Engineer: The target is Bbp46, or possibly one domain of it, and the site spans helices, strands and loops. The binder is an antibody Fv.

Target: MTVRDNMLRVENARVRVQEHCMCARFHEDRTHYFVEYPPGFRFGGCRVSKGMGAARALDVLLTRMEQHWKDEQL

Starting design: VH: QVQLPESGPRLVKPSETLSLTCSVSGESTPTSSNGPTWIRQHPGKGLEWIGNILSSGLALYSPSLKTRLTISIDTSKNQFYLRLNSATAADTAVYYCARLHLEYTPSGNWIYGMDVWGQGTTVTVSS VL: DIVMTQSPLSLPVTPGEPASISCRSSQSLLSFYGNNLLDWYLQKPGQSPQLLIYLASNRYSGVPDRFSGSGSGTYFTLKISRVEAEDVGVYYCMQNFMPPFTFGQGTKVEIK

Here is the predicted structure of the unmutated complex.
């Protein structure tokens, strides 16, 4: 997986997170990807370790986020 | 030019299902948030967000309508559907389909908002 | 739910004069990225709404520069520097911060 391919995956993930609401924050540090919500949401954010590989970690993060929205009926 | 005409029956009897179609033509969305959003406007009143479908296929619904509402897509026809079960007189409104546009520009700015709207279709719920 | 409150609800104007519409939200619309997640729409008589301003202050493509948006957090303003006859209609603010997305009640702008 090239650096360019991973940058595109990260950009797509941010768009997917903000698609639900632009209020959400997608961010990363050296070891994890995160989704963070402002106060007022009934469900928490998500974090996923990059240890499983960046592409897989992003897929897991997005899947968890989408399930939270589905489960919480927002 | 992107166009989003709405269509469906103009008269619906109480307790029946209100069904509308949004037909998308012109340039349509790739993986961005350019999917259709349903908005309605009661007679002489303001605008109300009903729901939208995301690029993933997940629909978001207004909590007040969620138990009766289904939004779906047929990608082969570029058509988006709204079904509202158990219609009442309170569902009488003009129904709009609008494109929610989310785009990051090369200049580093976002474009965001419902930038293209259909002409609207009037639905009356009456005996 | 975020409640959006517009003032005034009716705004009679004289052409060539400035106009100002306010919009207040029941909670901050400031995102983690520093954007105020508020749109302004105009619905001219007999027409569908049209986008004027996004992210509180950005004019949408083709919108005349006599329209300007400002504000942050919970208080926002749409200004028309010189009202023209074509500017009549109902103006709505809308928060796109979190679902359910909500509109203000509308401000009807009409010629005196």
């Amino acid at each position: 997986m090239t650096v360019r391919d991973n940058m595109l995956r990260v950009e797509n993930a941010r768009v997917r997170v903000q698609e639900h609401c632009m209020c959400a924050r997608f961010h990363e540090d050296r070891t994890h990807y995160f989704v963070e919500y402002p106060p007022g949401f009934r469900f928490g954010g998500c974090r996923v370790s990059k240890g499983m590989g960046a592409a897989r970690a992003l897929d897991v993060l997005l899947t968890r986020m989408e399930q939270h929205w589905k489960d919480e009926q927002l | 030019q992107v166009q989003l005409p709405e269509s469906g029956p103009r008269l619906v009897k109480p307790s029946e299902t209100l069904s509308l179609t949004c037909s998308v033509s012109g340039e349509s969305t790739p993986t961005s948030s350019n999917g259709p959003t349903w908005i309605r406007q009661h007679p002489g009143k303001g605008l109300e967000w009903i729901g939208n479908i995301l690029s993933s296929g997940l629909a978001l619904y207004s909590p007040s309508l969620k138990t009766r509402l289904t939004i779906s897509i047929d990608t082969s026809k570029n058509q988006f559907y709204l079904r509202l079960n158990s219609a009442t007189a309170a569902d009488t409104a003009v129904y709009y389909c609008a494109r929610l546009h989310l785009e990051y520009t090369p200049s580093g700015n976002w474009i965001y908002g419902m930038d293209v709207w259909g002409q609207g279709t009037t639905v009356t719920v009456s005996s | 739910d975020i409640v959006m409150t517009q003032s005034p609800l009716s705004l009679p104007v004289t052409p060539g004069e400035p106009a100002s519409i306010s919009c207040r939200s029941s909670q901050s619309l400031l995102s983690f990225y520093g954007n105020n997640l508020l749109d302004w729409y105009l619905q001219k008589p007999g027409q569908s709404p049209q986008l004027l301003i996004y992210l509180a202050s950005n004019r949408y493509s083709g919108v005349p520069d006599r329209f300007s948006g400002s504000g942050s957090g919970t208080y926002f303003t749409l200004k028309i520097s010189r009202v023209e006859a074509e500017d009549v209609g109902v103006y709505y603010c809308m928060q796109n911060f979190m679902p359910p997305f909500t509109f203000g009640q509308g401000t009807k702008v009409e010629i005196k």

Analyst: All structures and binding changes here are computed predictions, with nothing measured in a lab. H: and L: mark the binder's heavy and light chains, and unprefixed residues are the target's. Numbering is sequential along each chain. Each variant is compared with the parent, the best design so far.

Engineer: H:W110 grazes R14, V15 and Q18, while L:S31 grazes M22. How does H:W110F + L:S31N alter the interaction?

Analyst: The predicted interaction is enhanced, and this becomes the parent. H:F110 lightly touches M22, L:N31 hydrogen-bonds to the M22 backbone, and H:S33 and H:N34 gain hydrogen bonds to E19. The new amide may anchor the target loop, but neither mutation can take sole credit.

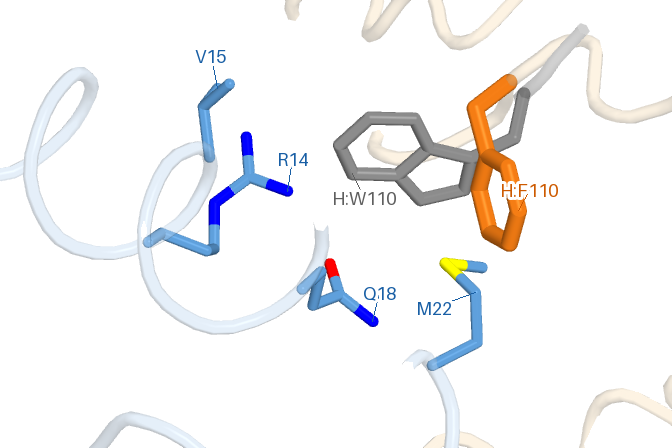
H:W110F, with the old side chain gray, the new one orange, and target R14, V15, Q18 and M22 blue. Throughout, dashed lines are the polar contacts of just the one model drawn; some don't hold up in repeat predictions, and the text doesn't count them.

Engineer: H:Y112 rests against M22. Does H:Y112L hurt or help?

Analyst: It hurts predicted binding badly. Leucine makes no lasting target contact, and H:K66 loses its hydrogen bond to the Q73 backbone. The smaller side chain probably cannot fill the ring's space beside the methionine.

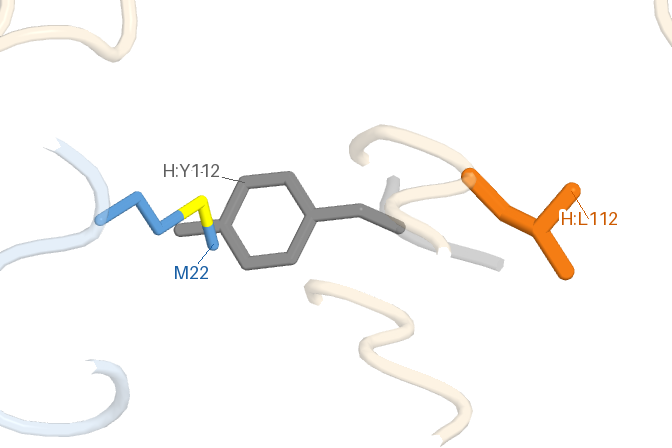
H:Y112L beside target M22.

Engineer: H:G35, in CDR-H1, has no stable target contact. Would you expect H:G35L to destabilise the complex?

Analyst: No, the complex is predicted to be stabilised, and the mutation is kept. H:L35 and H:L54 now pack against E19, and H:S55 gains a backbone hydrogen bond to it, while H:S33 and H:N34 let go. Leucine plausibly fills a gap along the glutamate's hydrocarbon stem.

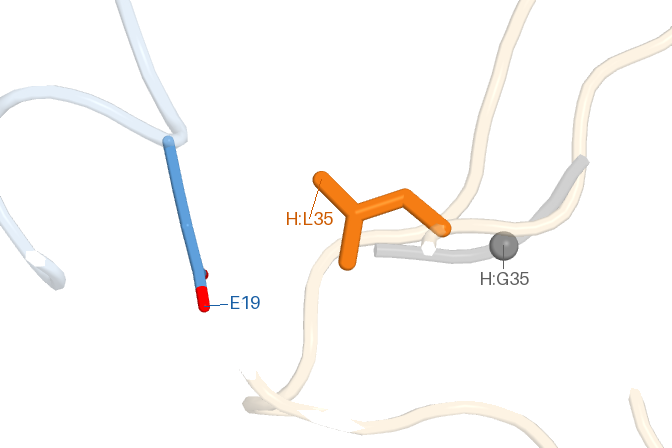
H:G35L beside target E19.

Engineer: H:Y104 lies against V15 and hydrogen-bonds to Q18. Does H:Y104R leave binding intact?

Analyst: Yes, predicted binding is essentially untouched, so the parent stays. Arginine forms a salt bridge with E11 but sits near the positive R14. Repulsion and the lost tyrosine contacts may cancel the gain.

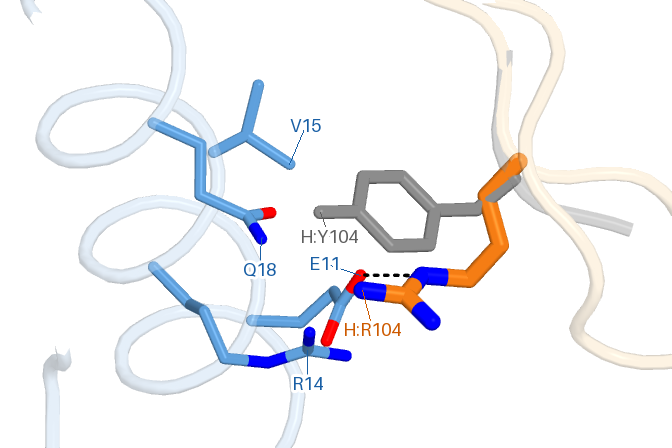
H:Y104R with target E11, R14, V15 and Q18.

Engineer: H:Y112 contacts M22, while L:Y33 leans on R25 and hydrogen-bonds to the F26 backbone. How does H:Y112Q + L:Y33F affect the thermodynamic favourability of binding?

Analyst: It goes down sharply in the prediction. H:Q112 holds no steady contact, and L:F33, lacking the hydroxyl, loses the F26 bond and settles against Q18. Either loss could matter, and new contacts from H:N109 and H:I111 do not compensate.

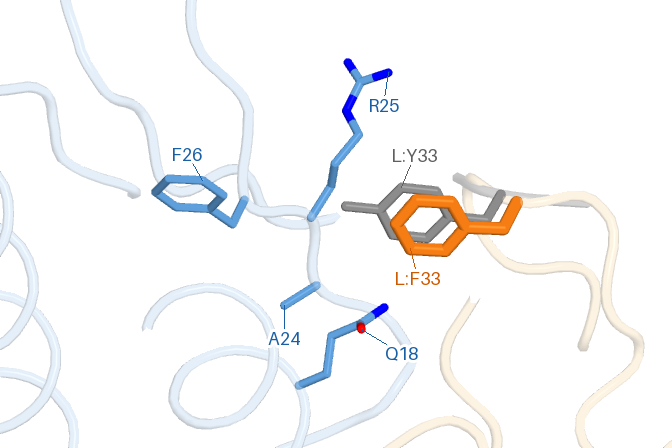
L:Y33F with target Q18, A24, R25 and F26.

Engineer: H:L35 and H:L54 both meet E19, and H:L54 also meets H20. What does H:L35F + H:L54F do to the interaction?

Analyst: The predicted interaction is greatly diminished. The binder can no longer be placed reliably, so there are no contacts to interpret. Two rings may overcrowd this helix, though either alone could be responsible.

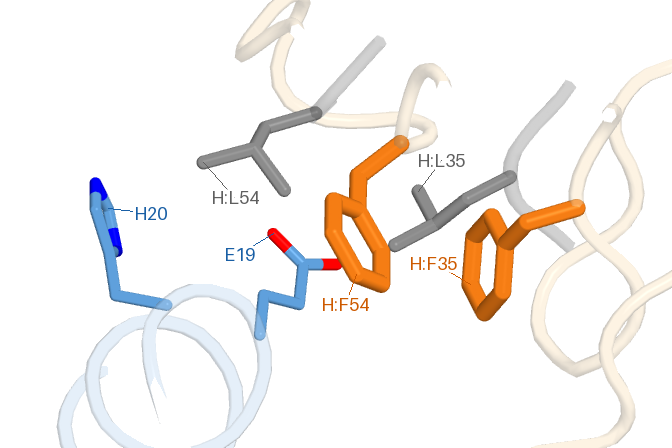
H:L35F + H:L54F with target E19 and H20.

Engineer: L:N31 hydrogen-bonds to the M22 backbone. Does L:N31G help or hurt?

Analyst: It is predicted to hurt a great deal. Glycine loses that bond, and packing at W69 and Q73 suffers too. This suggests the amide is an anchor, although glycine's flexibility may also loosen CDR-L1.

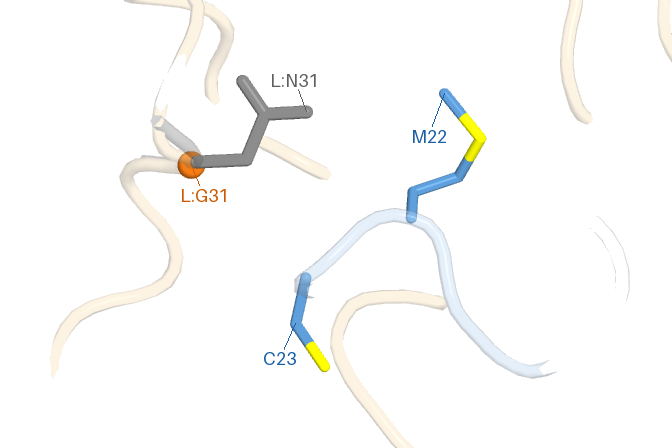
L:N31G with target M22 and C23.

Engineer: L:Y33 engages R25 and the F26 backbone. Would L:Y33H destabilise the complex?

Analyst: Yes, the modelled complex is less stable. Histidine only brushes Q18. Its shorter side chain probably cannot reach the backbone as tyrosine's hydroxyl does.

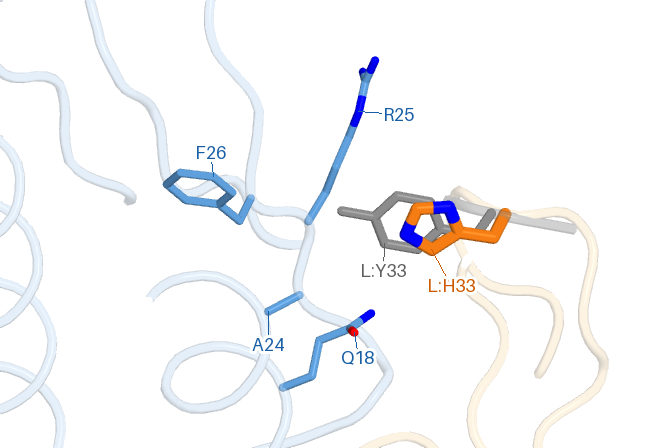
L:Y33H with target Q18, A24, R25 and F26.

Engineer: L:F32 nestles among C23, A24, R25, E36, Y37 and P38, and L:M98 touches C23 and F41. Does binding stay intact with L:F32I + L:M98G?

Analyst: No, predicted binding is severely impaired. L:I32 keeps only R25, and L:G98 just skims C21. Lost nonpolar packing is the likely cause, but the two contributions cannot be separated.

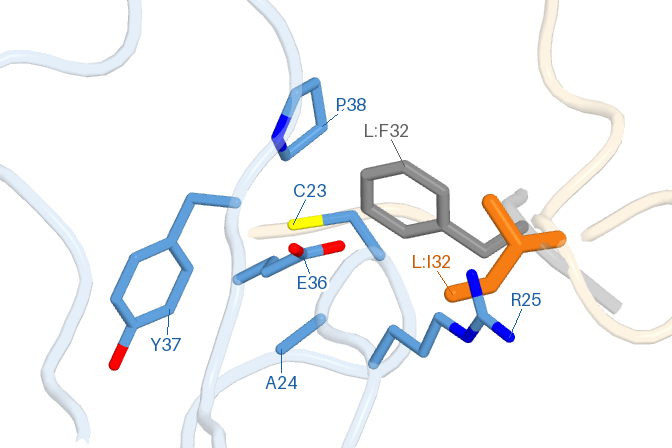
L:F32I with target C23 to R25 and E36 to P38.

Engineer: With L:F32 in that same pocket, how does L:F32L alone affect the favourability of binding?

Analyst: It is predicted to go down. Leucine retains R25, E36 and Y37 but loses C23, A24 and P38. Being hydrophobic seems insufficient here, since spanning the pocket apparently takes a broad, flat ring.

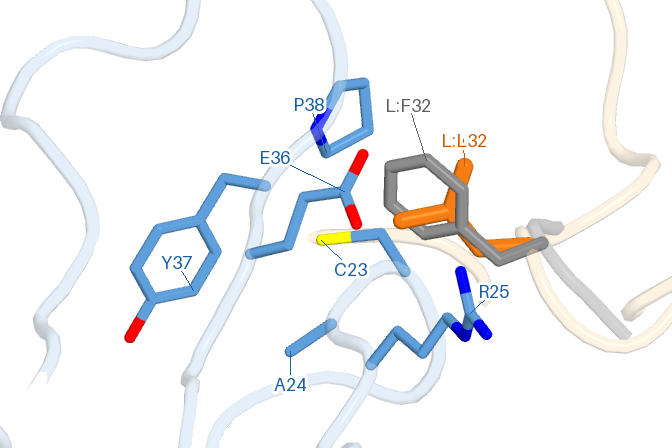
L:F32L with target C23 to R25 and E36 to P38.

Engineer: H:L60, in CDR-H2, sits against Q73. How does H:L60Y alter the interaction?

Analyst: The computed interaction is diminished. Tyrosine keeps Q73, reaches H20 and W69, and hydrogen-bonds to the H20 backbone, so the contacts do not explain the decline. Its bulk, or burial of its hydroxyl, may carry a cost.

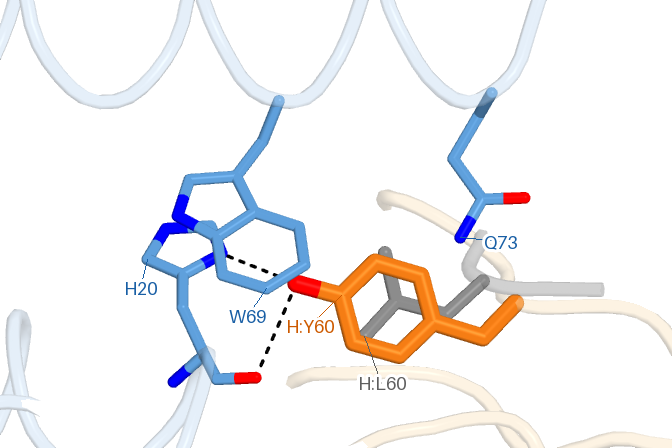
H:L60Y with target H20, W69 and Q73.

Engineer: L:N96, in CDR-L3, scarcely reaches M22. Does L:N96I hurt or help?

Analyst: It hurts predicted binding. Isoleucine is just as marginal at M22, while H:L102 gains contact there and H:L60 loses Q73. These shifts offer no clear explanation, though asparagine may support the loop's shape.

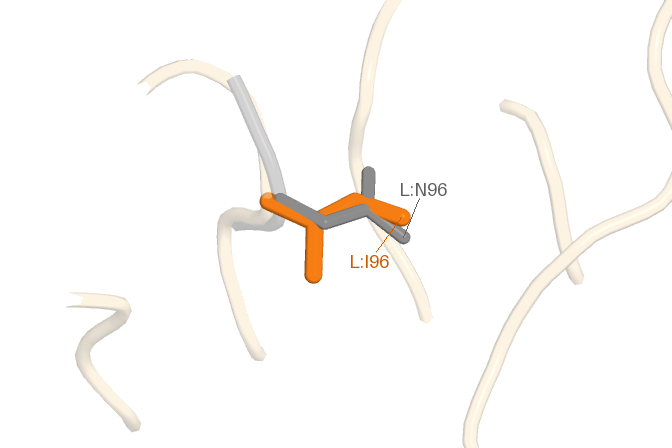
L:N96I, with no target residue near enough to draw.

Engineer: L:L37, in CDR-L1, presses against M22. Would you expect L:L37Q to destabilise the complex?

Analyst: No, the prediction is a more stable complex, and this becomes the parent. Glutamine still meets M22. Meanwhile H:N109 gains packing with V15 and Q18, and H:I111 replaces H:Y112 against M22. The benefit may therefore be indirect, through a resettled CDR-H3.

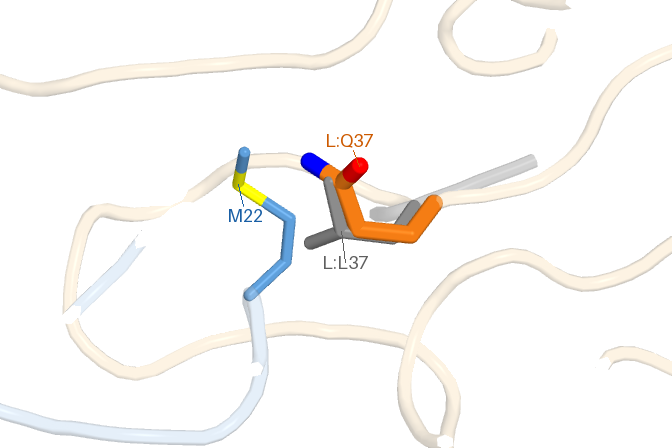
L:L37Q beside target M22.

Engineer: H:F110 only brushes M22. Does H:F110Y leave binding intact?

Analyst: Yes, computed binding is about the same, and the parent stays. H:Y110 and H:Y112 pack against M22, but H:I111 leaves it and H:N109 loses its packing with V15 and Q18. It looks like an even trade.

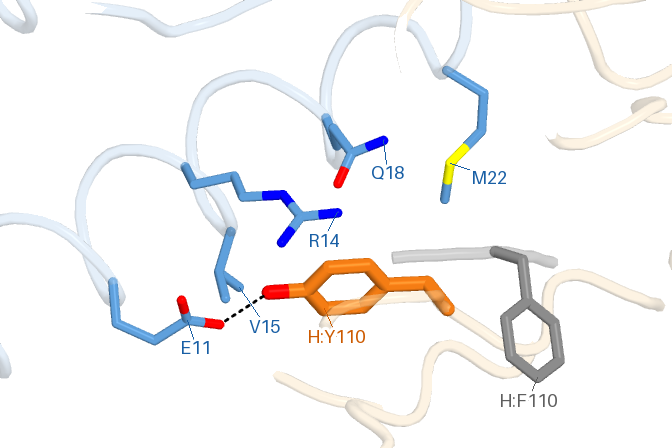
H:F110Y with target E11, R14, V15, Q18 and M22.

Engineer: H:F110 grazes M22, and L:F32 fills the pocket around A24 and Y37. How does H:F110D + L:F32Q affect the favourability of binding?

Analyst: It is predicted to fall steeply. H:D110 hardly reaches Q18. L:Q32 keeps R25 and hydrogen-bonds to the F26 backbone but gives up the remaining pocket, and L:N31 loses its bond to M22. Losing the light-chain ring probably matters, as L:F32L suggests, but aspartate may contribute too.

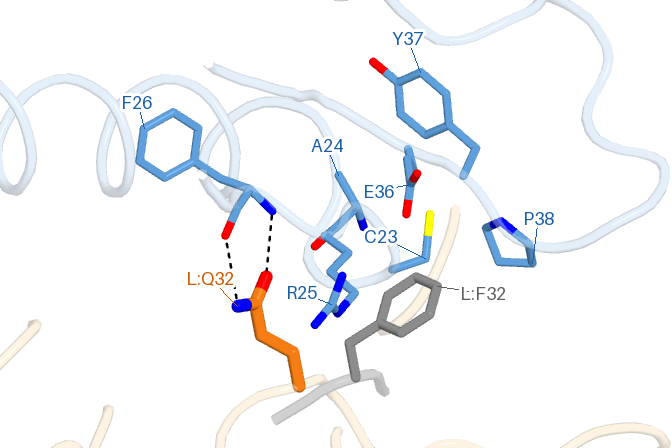
L:F32Q with target C23 to F26 and E36 to P38.

Engineer: H:N109 contacts V15, Q18 and M22, with a backbone hydrogen bond to Q18. L:Y33 engages Q18, R25 and the F26 backbone. How does H:N109S + L:Y33P change the interaction?

Analyst: The modelled interaction is diminished. Neither new residue keeps a steady contact, L:N31 loses its M22 bond, and L:F32 slips off P38. Shorter reach at either position could be responsible, and proline may distort CDR-L1.

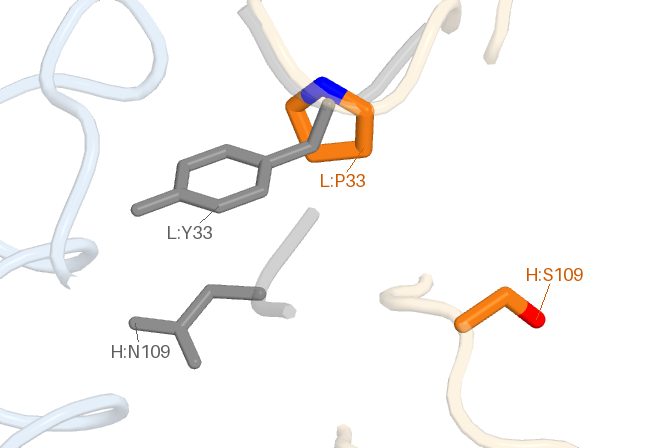
H:N109S + L:Y33P, with the old binder overlaid on the new pose and no target residue near enough to draw.

Engineer: H:L60 rests on Q73. Does H:L60I help or hurt?

Analyst: Neither, by prediction, so the parent stays. Isoleucine also rests on Q73, and its similar size and hydrophobicity probably make it interchangeable here.

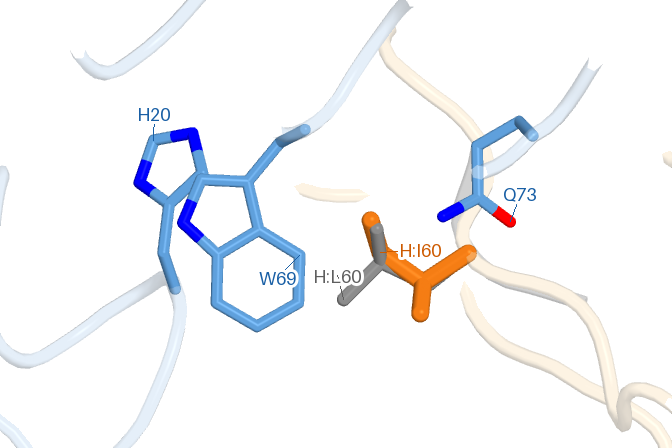
H:L60I with target H20, W69 and Q73.

Engineer: Which design comes out best overall?

Analyst: The one carrying H:G35L + H:W110F + L:S31N + L:L37Q. Its predicted binding is far better than the starting design's, and its interface is modelled with confidence.

Final design: VH: QVQLPESGPRLVKPSETLSLTCSVSGESTPTSSNLPTWIRQHPGKGLEWIGNILSSGLALYSPSLKTRLTISIDTSKNQFYLRLNSATAADTAVYYCARLHLEYTPSGNFIYGMDVWGQGTTVTVSS VL: DIVMTQSPLSLPVTPGEPASISCRSSQSLLNFYGNNQLDWYLQKPGQSPQLLIYLASNRYSGVPDRFSGSGSGTYFTLKISRVEAEDVGVYYCMQNFMPPFTFGQGTKVEIK

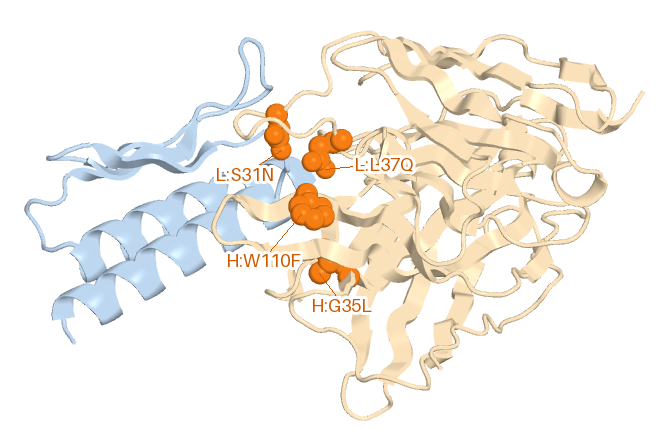
The final complex, with the target pale blue, the binder pale orange, and side chains that differ from the start as orange spheres.

Engineer: What does this target want from a binder?

Analyst: The predictions favour a precise grip from CDR-L1: an amide at L:31 for the M22 backbone, phenylalanine at L:32 for the pocket around A24 and Y37, and tyrosine at L:33 for R25 and the F26 backbone. L:F97 and L:M98 add packing around C23. Near M22, they prefer glutamine to leucine at L:37, asparagine to isoleucine at L:96, and tyrosine to leucine at H:112, although that tyrosine's direct contact does not persist.

Against E19 and H20, they favour leucines at H:35 and H:54 over a pair of aromatic rings. H:60 accepts leucine or isoleucine, H:104 tyrosine or arginine, and H:110 phenylalanine or tyrosine. They argue against shrinking the CDR-L1 anchors or enlarging H:60 to tyrosine, even though that adds contacts.